Student: The target is the protease synthase and sporulation negative regulatory protein PAI 1, from Betaproteobacteria.

Target sequence: MNHSLVSRPATAADAQNLAALAIQVWLHTYATSGIRQDISAYVLSAFTPDKFTTLINDPRYQLLITEINQHLVAYAQIDFASEDQPEFGSVELQTLYVQEAFTGQGLGSKLLAYCEEIIADRTYWLSSNSNNHRAIAFYARQGFVQHGVTYFEFGGNQYENKVLVKA

Starting minibinder: MEEAYLAAREILAEDPELDKLVKSIFIRKDDDSDDDEETYFVRVFGKDEDGNKFSLLFLITLS

The two are predicted to dock like this:
């Protein structure tokens, strides 16, 4: 097979590649005006092999990955004990990242479907920044419904995330 | 929703000791709203000085 596509649970052997992919996708999405010290400090502390190893070994979370020709191109992270939106239950899709070069090929929907096999019949939710119109449109097509917004402040700026729920 | 957020910030501003502990504010609209009044459920999330999470629920009606 010239272009194999495999989705599977992450193992500790994936942790270094996961950290690299997470940094790449985060920087592409949010660091659109260059990289400052606060941005680099954040991504290098938030996305490390040790943190991914901890998550992979913790039964509270499920990390799922997609590889093409044995190269990591996407991952999802599910928290089964989230307390951040108690009225929508404890199951939160915290991350669904696809490497930018592979976006637009249905990988996000395939990986989400894999997440849903594991989530089964449970209600789950996610937060997506209101300015991320592509993600909002994607989740609407996947059957998510907006149930509210969360506001938070960072560095003197107000941010708004939409809270999307799928029952 | 932004109007309800701003109203919540005004209420929190009257209690600076609470306001400094707030981390995020969740807002949803009450679906039973009338033409002249809109009610919002506003849940304020924070951490106290010991690191324990808390939340408070406000109902805010705008007209």
């Amino acid at each position: 097979m010239n272009h194999s596509l495999v989705s599977r649970p992450a193992t500790a052997a994936d942790a270094q590649n996961l950290a690299a992919l997470a940094i790449q996708v985060w920087l592409h999405t949010y660091a659109t005006s260059g990289i400052r010290q606060d941005i680099s400090a954040y991504v290098l502390s938030a996305f490390t092999p040790d943190k991914f190893t901890t998550l992979i070994n913790d039964p509270r979370y499920q990390l799922l990955i997609t590889e093409i020709n044995q190269h990591l191109v996407a991952y999802a992270q599910i928290d089964f004990a989230s307390e951040d939106q108690p009225e929508f239950g404890s199951v939160e899709l915290q991350t669904l990242y696809v490497q930018e070069a592979f976006t637009g090929q249905g990988l996000g929907s395939k990986l989400l479907a894999y997440c849903e096999e594991i989530i089964a019949d449970r209600t789950y939710w996610l937060s997506s920044n209101s300015n991320n119109h592509r993600a909002i449109a994607f989740y609407a097509r996947q059957g998510f419904v907006q149930h509210g917004v969360t506001y938070f402040e960072f560095g003197g700026n107000q941010y708004e995330n939409k809270v999307l729920v799928k029952a | 929703m932004e109007e309800a957020y701003l109203a919540a910030r005004e209420i929190l501003a009257e209690d600076p000791e609470l306001d400094k502990l707030v981390k995020s504010i969740f807002i949803r609209k009450d679906d039973d709203s009338d033409d002249d009044e809109e009610t919002y459920f506003v849940r304020v999330f924070g951490k106290d000085e010991d690191g324990n999470k808390f939340s408070l629920l406000f109902l805010i009606t705008l007209s």

Tutor: All the structures and outcomes here come from computed predictions of the binding interface, not from measurement.

Student: The first step is Ser24Met. The binder's Ser24, in its first strand, only grazes the target's Thr150, Tyr151 and Phe152. Would the variant be a stronger or a weaker candidate?

Tutor: Neither; it is predicted to be equivalent. Met24 and the binder's Phe26 both settle against Thr150, apparently to little effect. The starting design remains the template that changes are built on and compared with.

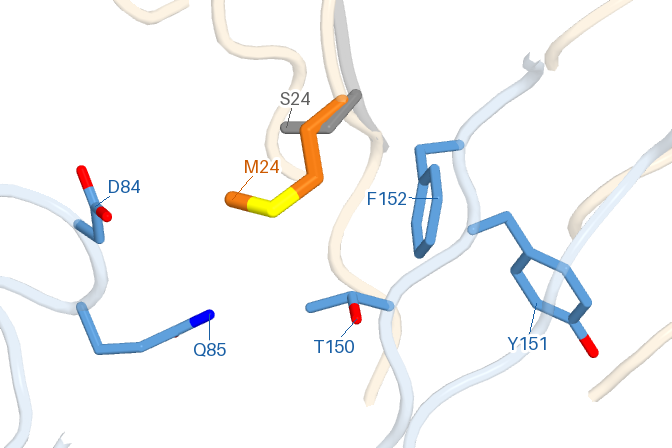
Ser24Met near the target's Thr150, Tyr151 and Phe152, with the old side chain gray, the new one orange and target residues blue. Throughout, dashed lines are the polar contacts of just the one model drawn; a bond that most other predictions lack is treated as absent in the text.

Student: Next is Glu2Trp/Tyr5Lys, in the binder's first helix. Glu2 has a backbone hydrogen bond to the target's Tyr151, while Tyr5 packs against Tyr151 and Gln158 and hydrogen-bonds to Glu153. Is this an improvement?

Tutor: No, a predicted regression, with no reliable placement on the target. Lysine may be a poor substitute for a ring lying against Tyr151, but the tryptophan could also be responsible.

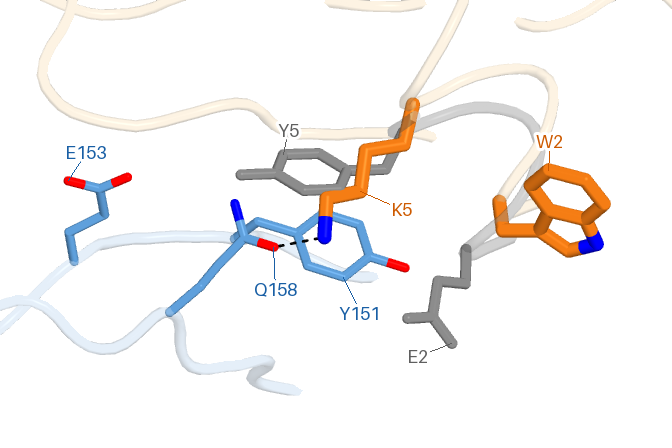
Glu2Trp/Tyr5Lys beside the target's Tyr151, Glu153 and Gln158.

Student: Is Ile25Phe/Ile27Tyr/Lys53Arg predicted to bind better or worse? The binder's Ile25 and Ile27 pair backbone to backbone with the target's Tyr151 and Val149, respectively. Ile27 also packs on Tyr151, and Lys53 forms a salt bridge with Glu83.

Tutor: Worse than the template, by prediction, and the binding geometry becomes uncertain. The isoleucines join a binder strand to a target strand. Larger rings might disturb that pairing, though no change is isolated here.

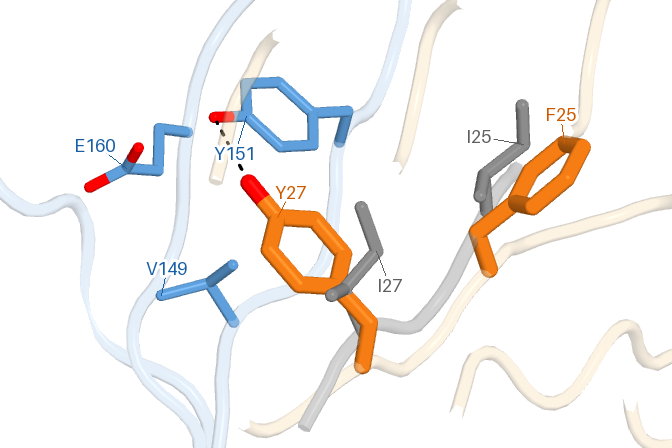
Ile25Phe and Ile27Tyr near the target's Val149, Tyr151 and Glu160.

Student: Which way does predicted affinity move with Glu2Thr/Tyr5Leu/Arg28Tyr? The binder's Glu2 and Tyr5 both meet the target's Tyr151, and Arg28 lies against Glu87 in a target loop, forming a salt bridge.

Tutor: Downward, in the model, which finds no convincing complex. The ring at position 5 and the positive charge at 28 disappear together, and either loss could matter.

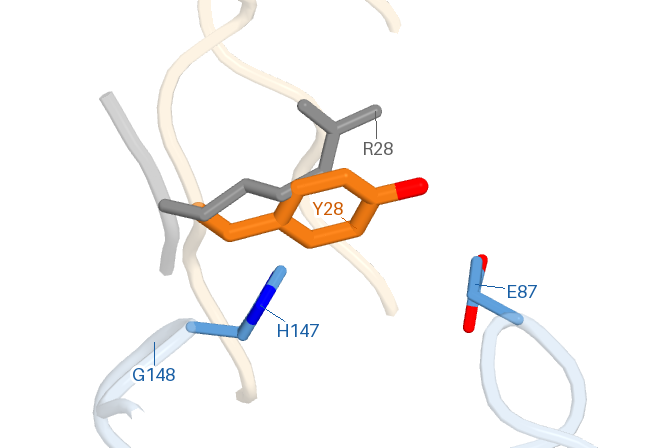
Arg28Tyr near the target's Glu87, His147 and Gly148.

Student: Glu2Gln/Tyr5Ala/Arg28Gln replaces those same binder residues facing the target's Tyr151 and Glu87. Would ordering it be expected to give me a better binder?

Tutor: No, a worse one is expected, again without a trustworthy arrangement. Alanine cannot cover what tyrosine did, and glutamine cannot form a salt bridge, so the same suspects remain.

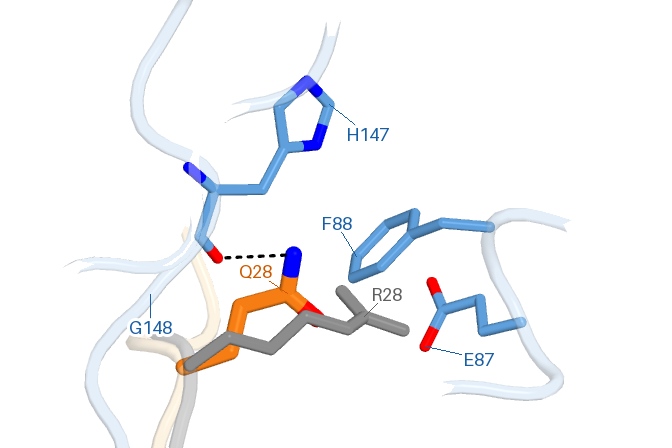
Arg28Gln near the target's Glu87, Phe88, His147 and Gly148.

Student: Take Glu2Phe/Phe26Tyr. The binder's Glu2 has its backbone bond to Tyr151, and Phe26 nestles among the target's Gln85, Phe88, Gly148, Val149 and Val163. Is it a stronger or a weaker candidate?

Tutor: Neither; it is computed to be about equal, so the template stands. Phe2 keeps the bond and adds packing on Tyr151. Tyr26 hydrogen-bonds to the target's His147 backbone but gives up Phe88 and Val149, while the binder's Arg43 meets Pro86. Gains and losses may cancel.

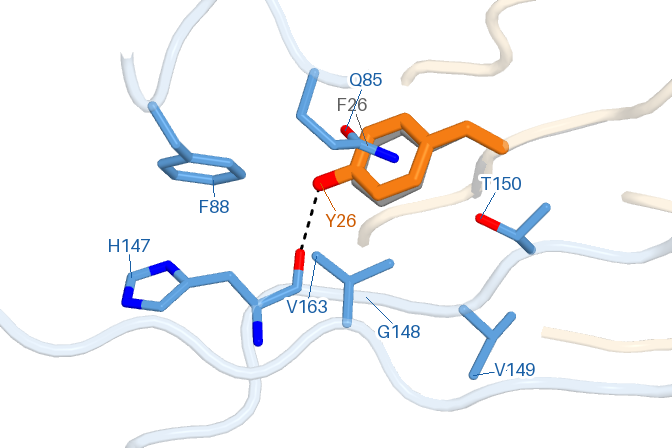
Phe26Tyr among the target's Gln85, Phe88, His147, Gly148, Val149, Thr150 and Val163.

Student: Does Lys53Arg alone improve modelled binding? Lys53, in the binder's third strand, pairs with the target's Glu83.

Tutor: No; predicted binding is neither better nor worse. Arg53 bridges to both Glu83 and Asp84, so either positive residue seems to suit this acidic loop. That points toward the isoleucine replacements as the trouble in the earlier combination. We keep Lys53.

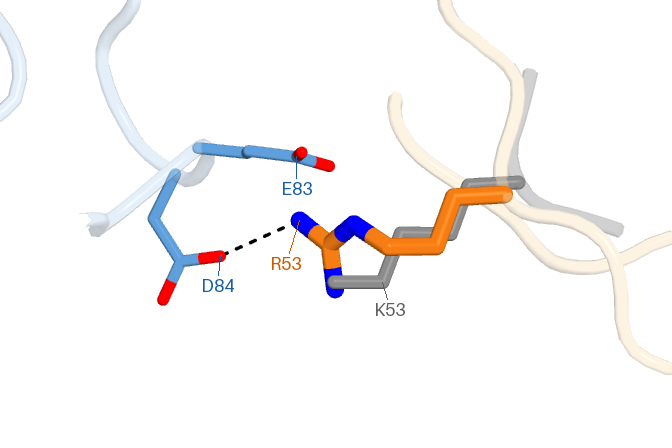
Lys53Arg beside the target's Glu83 and Asp84.

Student: In the binder's second strand, Phe45 rests on the target's Pro86. Is Phe45Asn expected to bind better or worse?

Tutor: Better, according to the prediction, and it becomes the template. Asn45 makes no lasting contact, but the binder's Arg43 now hydrogen-bonds to Gln85 and forms a salt bridge with Glu87, which Arg28 lets go. Perhaps removing the ring lets Arg43 engage the loop more closely.

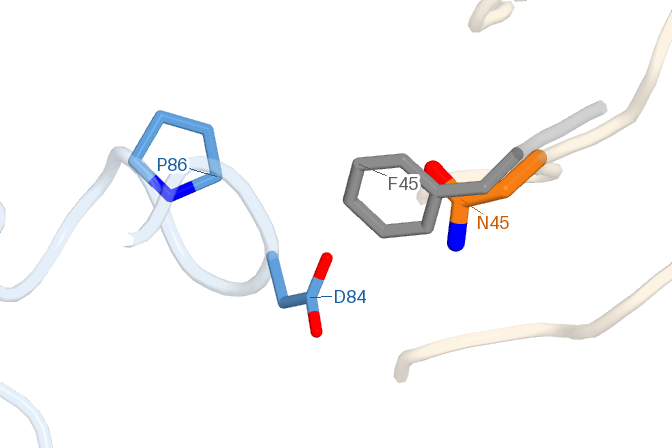
Phe45Asn near the target's Asp84 and Pro86.

Student: Now Ser24Leu/Arg43Thr. The binder's Ser24 hardly touches the target's strand. Arg43 hydrogen-bonds to the target's Asp84 backbone and Gln85, packs on Pro86 and pairs with Glu87. Where does the computed affinity go?

Tutor: Downward, as modelled, with no dependable binding position. Threonine is short and uncharged, so losing arginine's hold on the loop is a plausible cause, although leucine's part is unknown.

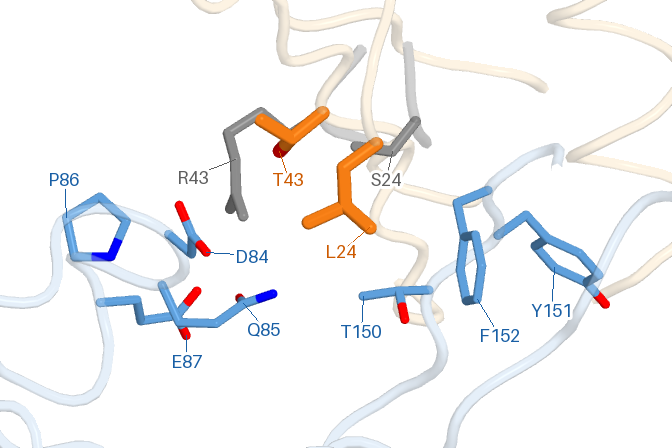
Ser24Leu/Arg43Thr near the target's Asp84 to Glu87 and Thr150 to Phe152.

Student: The binder's Leu57, in the third strand, has no steady contact with the target. Going by the predictions, would ordering Leu57Asp give me a better binder?

Tutor: Yes, a better one is predicted, and Asp57 joins the template. It makes no steady contact either, although the binder's Arg28 regains its salt bridge with Glu87. The effect looks indirect, and the contacts don't show how it arises.

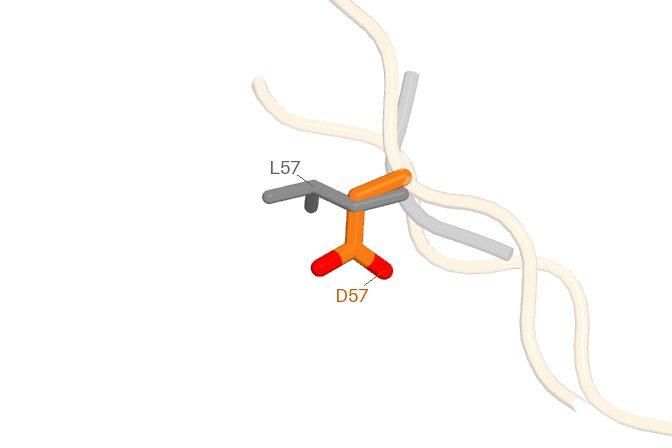
Leu57Asp, with no target residue close enough to draw.

Student: With Ser24Gln, we replace the binder serine that brushes the target's Thr150 to Phe152. Is that a stronger or a weaker candidate?

Tutor: Neither; the prediction is about level, and Ser24 stays. As with methionine, the longer side chain reaches Thr150 and the binder's Phe26 joins it. Reaching Thr150 seems insufficient by itself.

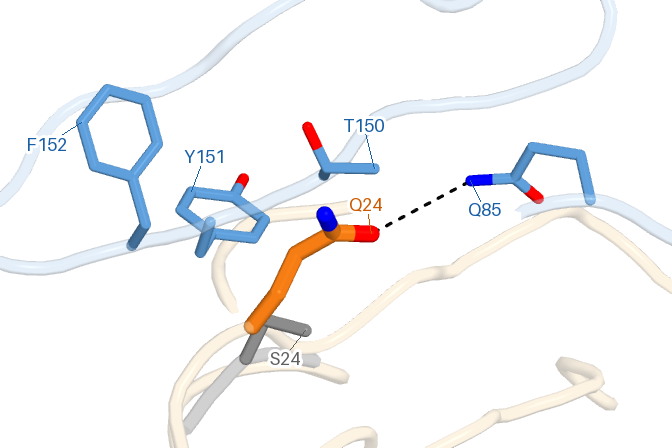
Ser24Gln near the target's Gln85, Thr150, Tyr151 and Phe152.

Student: The binder's Ile27 pairs with the target's Val149 backbone and leans on Tyr151. Is Ile27Trp an improvement?

Tutor: No, it is a computed regression. Trp27 keeps the pairing and packs on both residues, and the binder's Lys23 gains a backbone bond with Glu153, but its Met1 loses Val149. The bulky ring may crowd that spot. Added contacts need not mean a better fit.

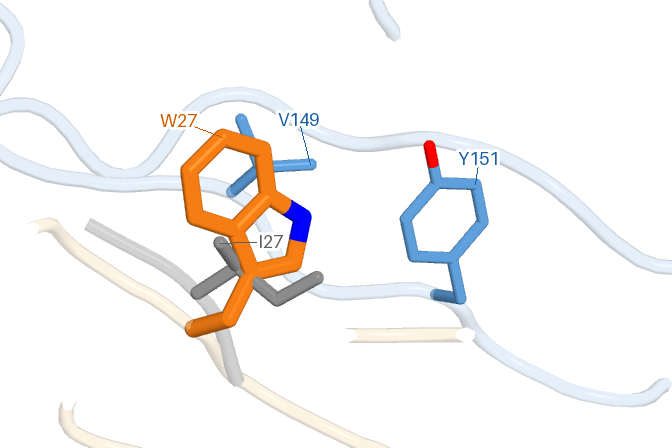
Ile27Trp beside the target's Val149 and Tyr151.

Student: Is Phe26His predicted to bind better or worse? In this template, the binder's Phe26 sits against the target's Gln85, Phe88, Gly148 and Val163.

Tutor: Far worse than the template, the model suggests, and it cannot place the binder with any certainty. Histidine is smaller and more polar, and probably fills this partly hydrophobic site poorly.

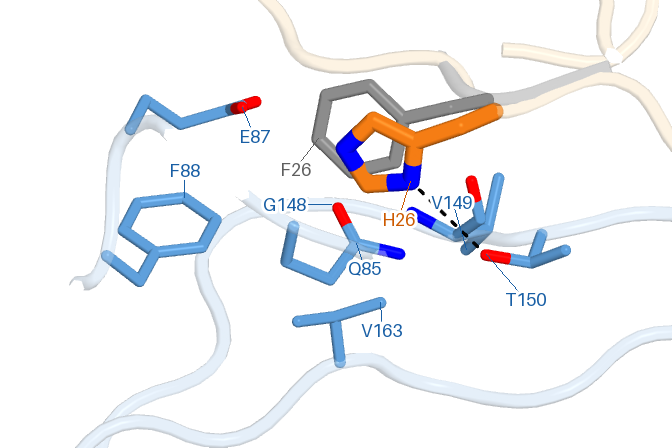
Phe26His among the target's Gln85, Glu87, Phe88, Gly148, Val149, Thr150 and Val163.

Student: What about Ser24Met/Phe26Tyr? The binder's Ser24 still skims the target's strand, and Phe26 occupies that site by Phe88 and Val163. Which way does the modelled affinity move?

Tutor: Upward, by prediction, making this the template. Met24 packs on Thr150. Tyr26 contacts Gln85, Gly148, Thr150 and Val163, and bonds to the His147 backbone. The binder's Arg43 gains a bond to the Asp84 backbone, and Lys53 a salt bridge with Glu83. Tyrosine plausibly keeps a large ring in place while adding a polar anchor. Both changes appeared earlier in neutral variants, so the gain may depend on their pairing or on the newer template.

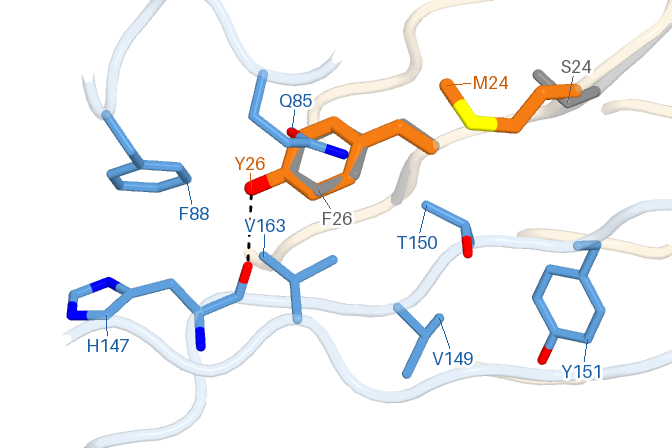
Ser24Met/Phe26Tyr near the target's Gln85, Phe88, His147, Val149, Thr150, Tyr151 and Val163.

Student: Consider Glu2Phe/Asn45Phe/Gly46Phe. The binder's Glu2 now only grazes the target's Tyr151, Asn45 scarcely meets Asp84, and Gly46 has no stable contact. If I ordered it, would a better binder be expected?

Tutor: Yes, it is expected to be better, and all three changes carry forward. Phe2 packs on Tyr151 and makes the backbone bond, Phe45 covers Asp84 and Pro86, and Phe46 has no steady target contact. The binder's Lys23 gains a salt bridge with Asp84, while Arg43 loses Asp84, Gln85 and Pro86. Ring packing may outweigh those losses, but no single change can take the credit. Since removing Phe45 helped earlier, its value may depend on its surroundings.

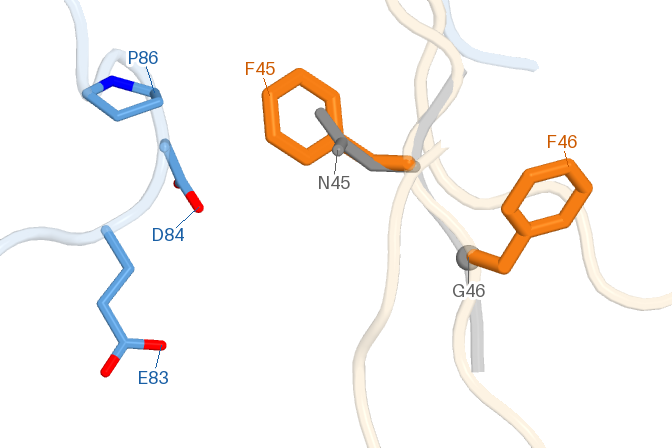
Asn45Phe and Gly46Phe near the target's Glu83, Asp84 and Pro86.

Student: Then Tyr5Phe/Tyr26Trp/Ile27Thr. The binder's Tyr5 packs on the target's Tyr151 and Gln158, Tyr26 lies by Val163 and bonds to His147, and Ile27 pairs with Val149 and touches Tyr151. Is it a stronger or a weaker candidate?

Tutor: Much weaker, the prediction says, with no credible docking. Tryptophan may be too large, threonine offers less hydrophobic surface, and Phe5 lacks a hydroxyl. Their effects cannot be separated.

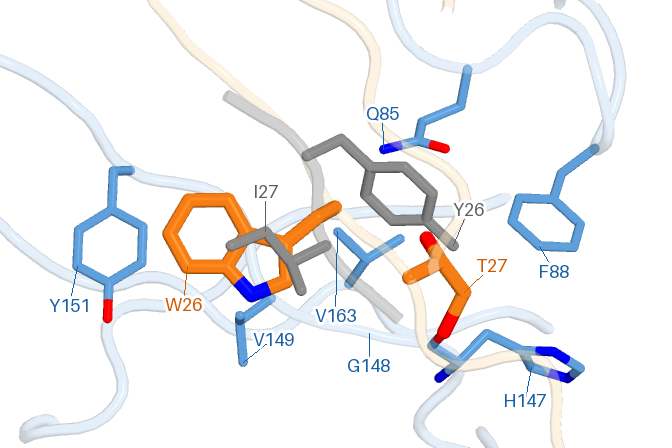
Tyr26Trp and Ile27Thr near the target's Gln85, Phe88, His147, Gly148, Val149, Tyr151 and Val163.

Student: Which design is best overall?

Tutor: The one carrying Glu2Phe/Ser24Met/Phe26Tyr/Gly46Phe/Leu57Asp, with position 45 back at phenylalanine. It is predicted to bind far better than the start, with a confidently modelled interface.

Final sequence: MFEAYLAAREILAEDPELDKLVKMIYIRKDDDSDDDEETYFVRVFFKDEDGNKFSLDFLITLS

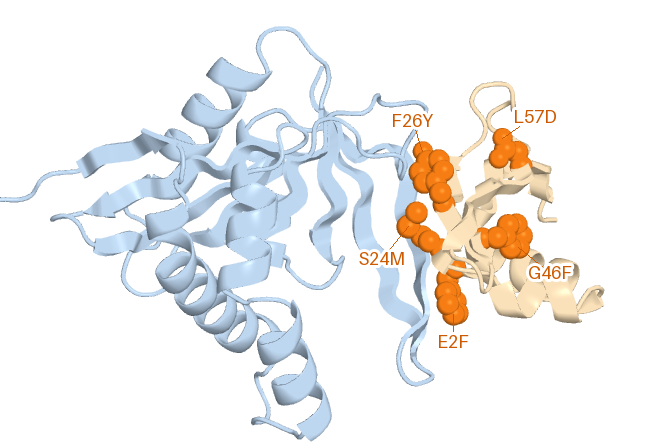
The whole final complex, with the target pale blue, the binder pale orange and the side chains that differ from the start as orange spheres.

Student: So what does this target want from a binder?

Tutor: The predictions favor strand pairing, with the backbones of binder Ile25 and Ile27 bonded to the target's Tyr151 and Val149. Around Tyr151 they favor nonpolar and aromatic packing from binder Met1, Phe2, Tyr5 and Ile27. Binder position 26 suits phenylalanine or tyrosine, the latter also reaching the His147 backbone, and the best design has Met24 alongside on Thr150.

The target's acidic loop, from Glu83 to Glu87, takes positive partners, in the best design the binder's Lys23 and Arg28, with Phe45 lying over Asp84 and Pro86. Aspartate is favored over leucine at binder position 57, despite making no steady contact.

The clearest things to avoid are histidine at binder position 26 and tryptophan at 27. Replacing Tyr5, Ile25, Arg28 or Arg43 also goes with weaker predicted binding, but only in combinations, so those warnings are less certain.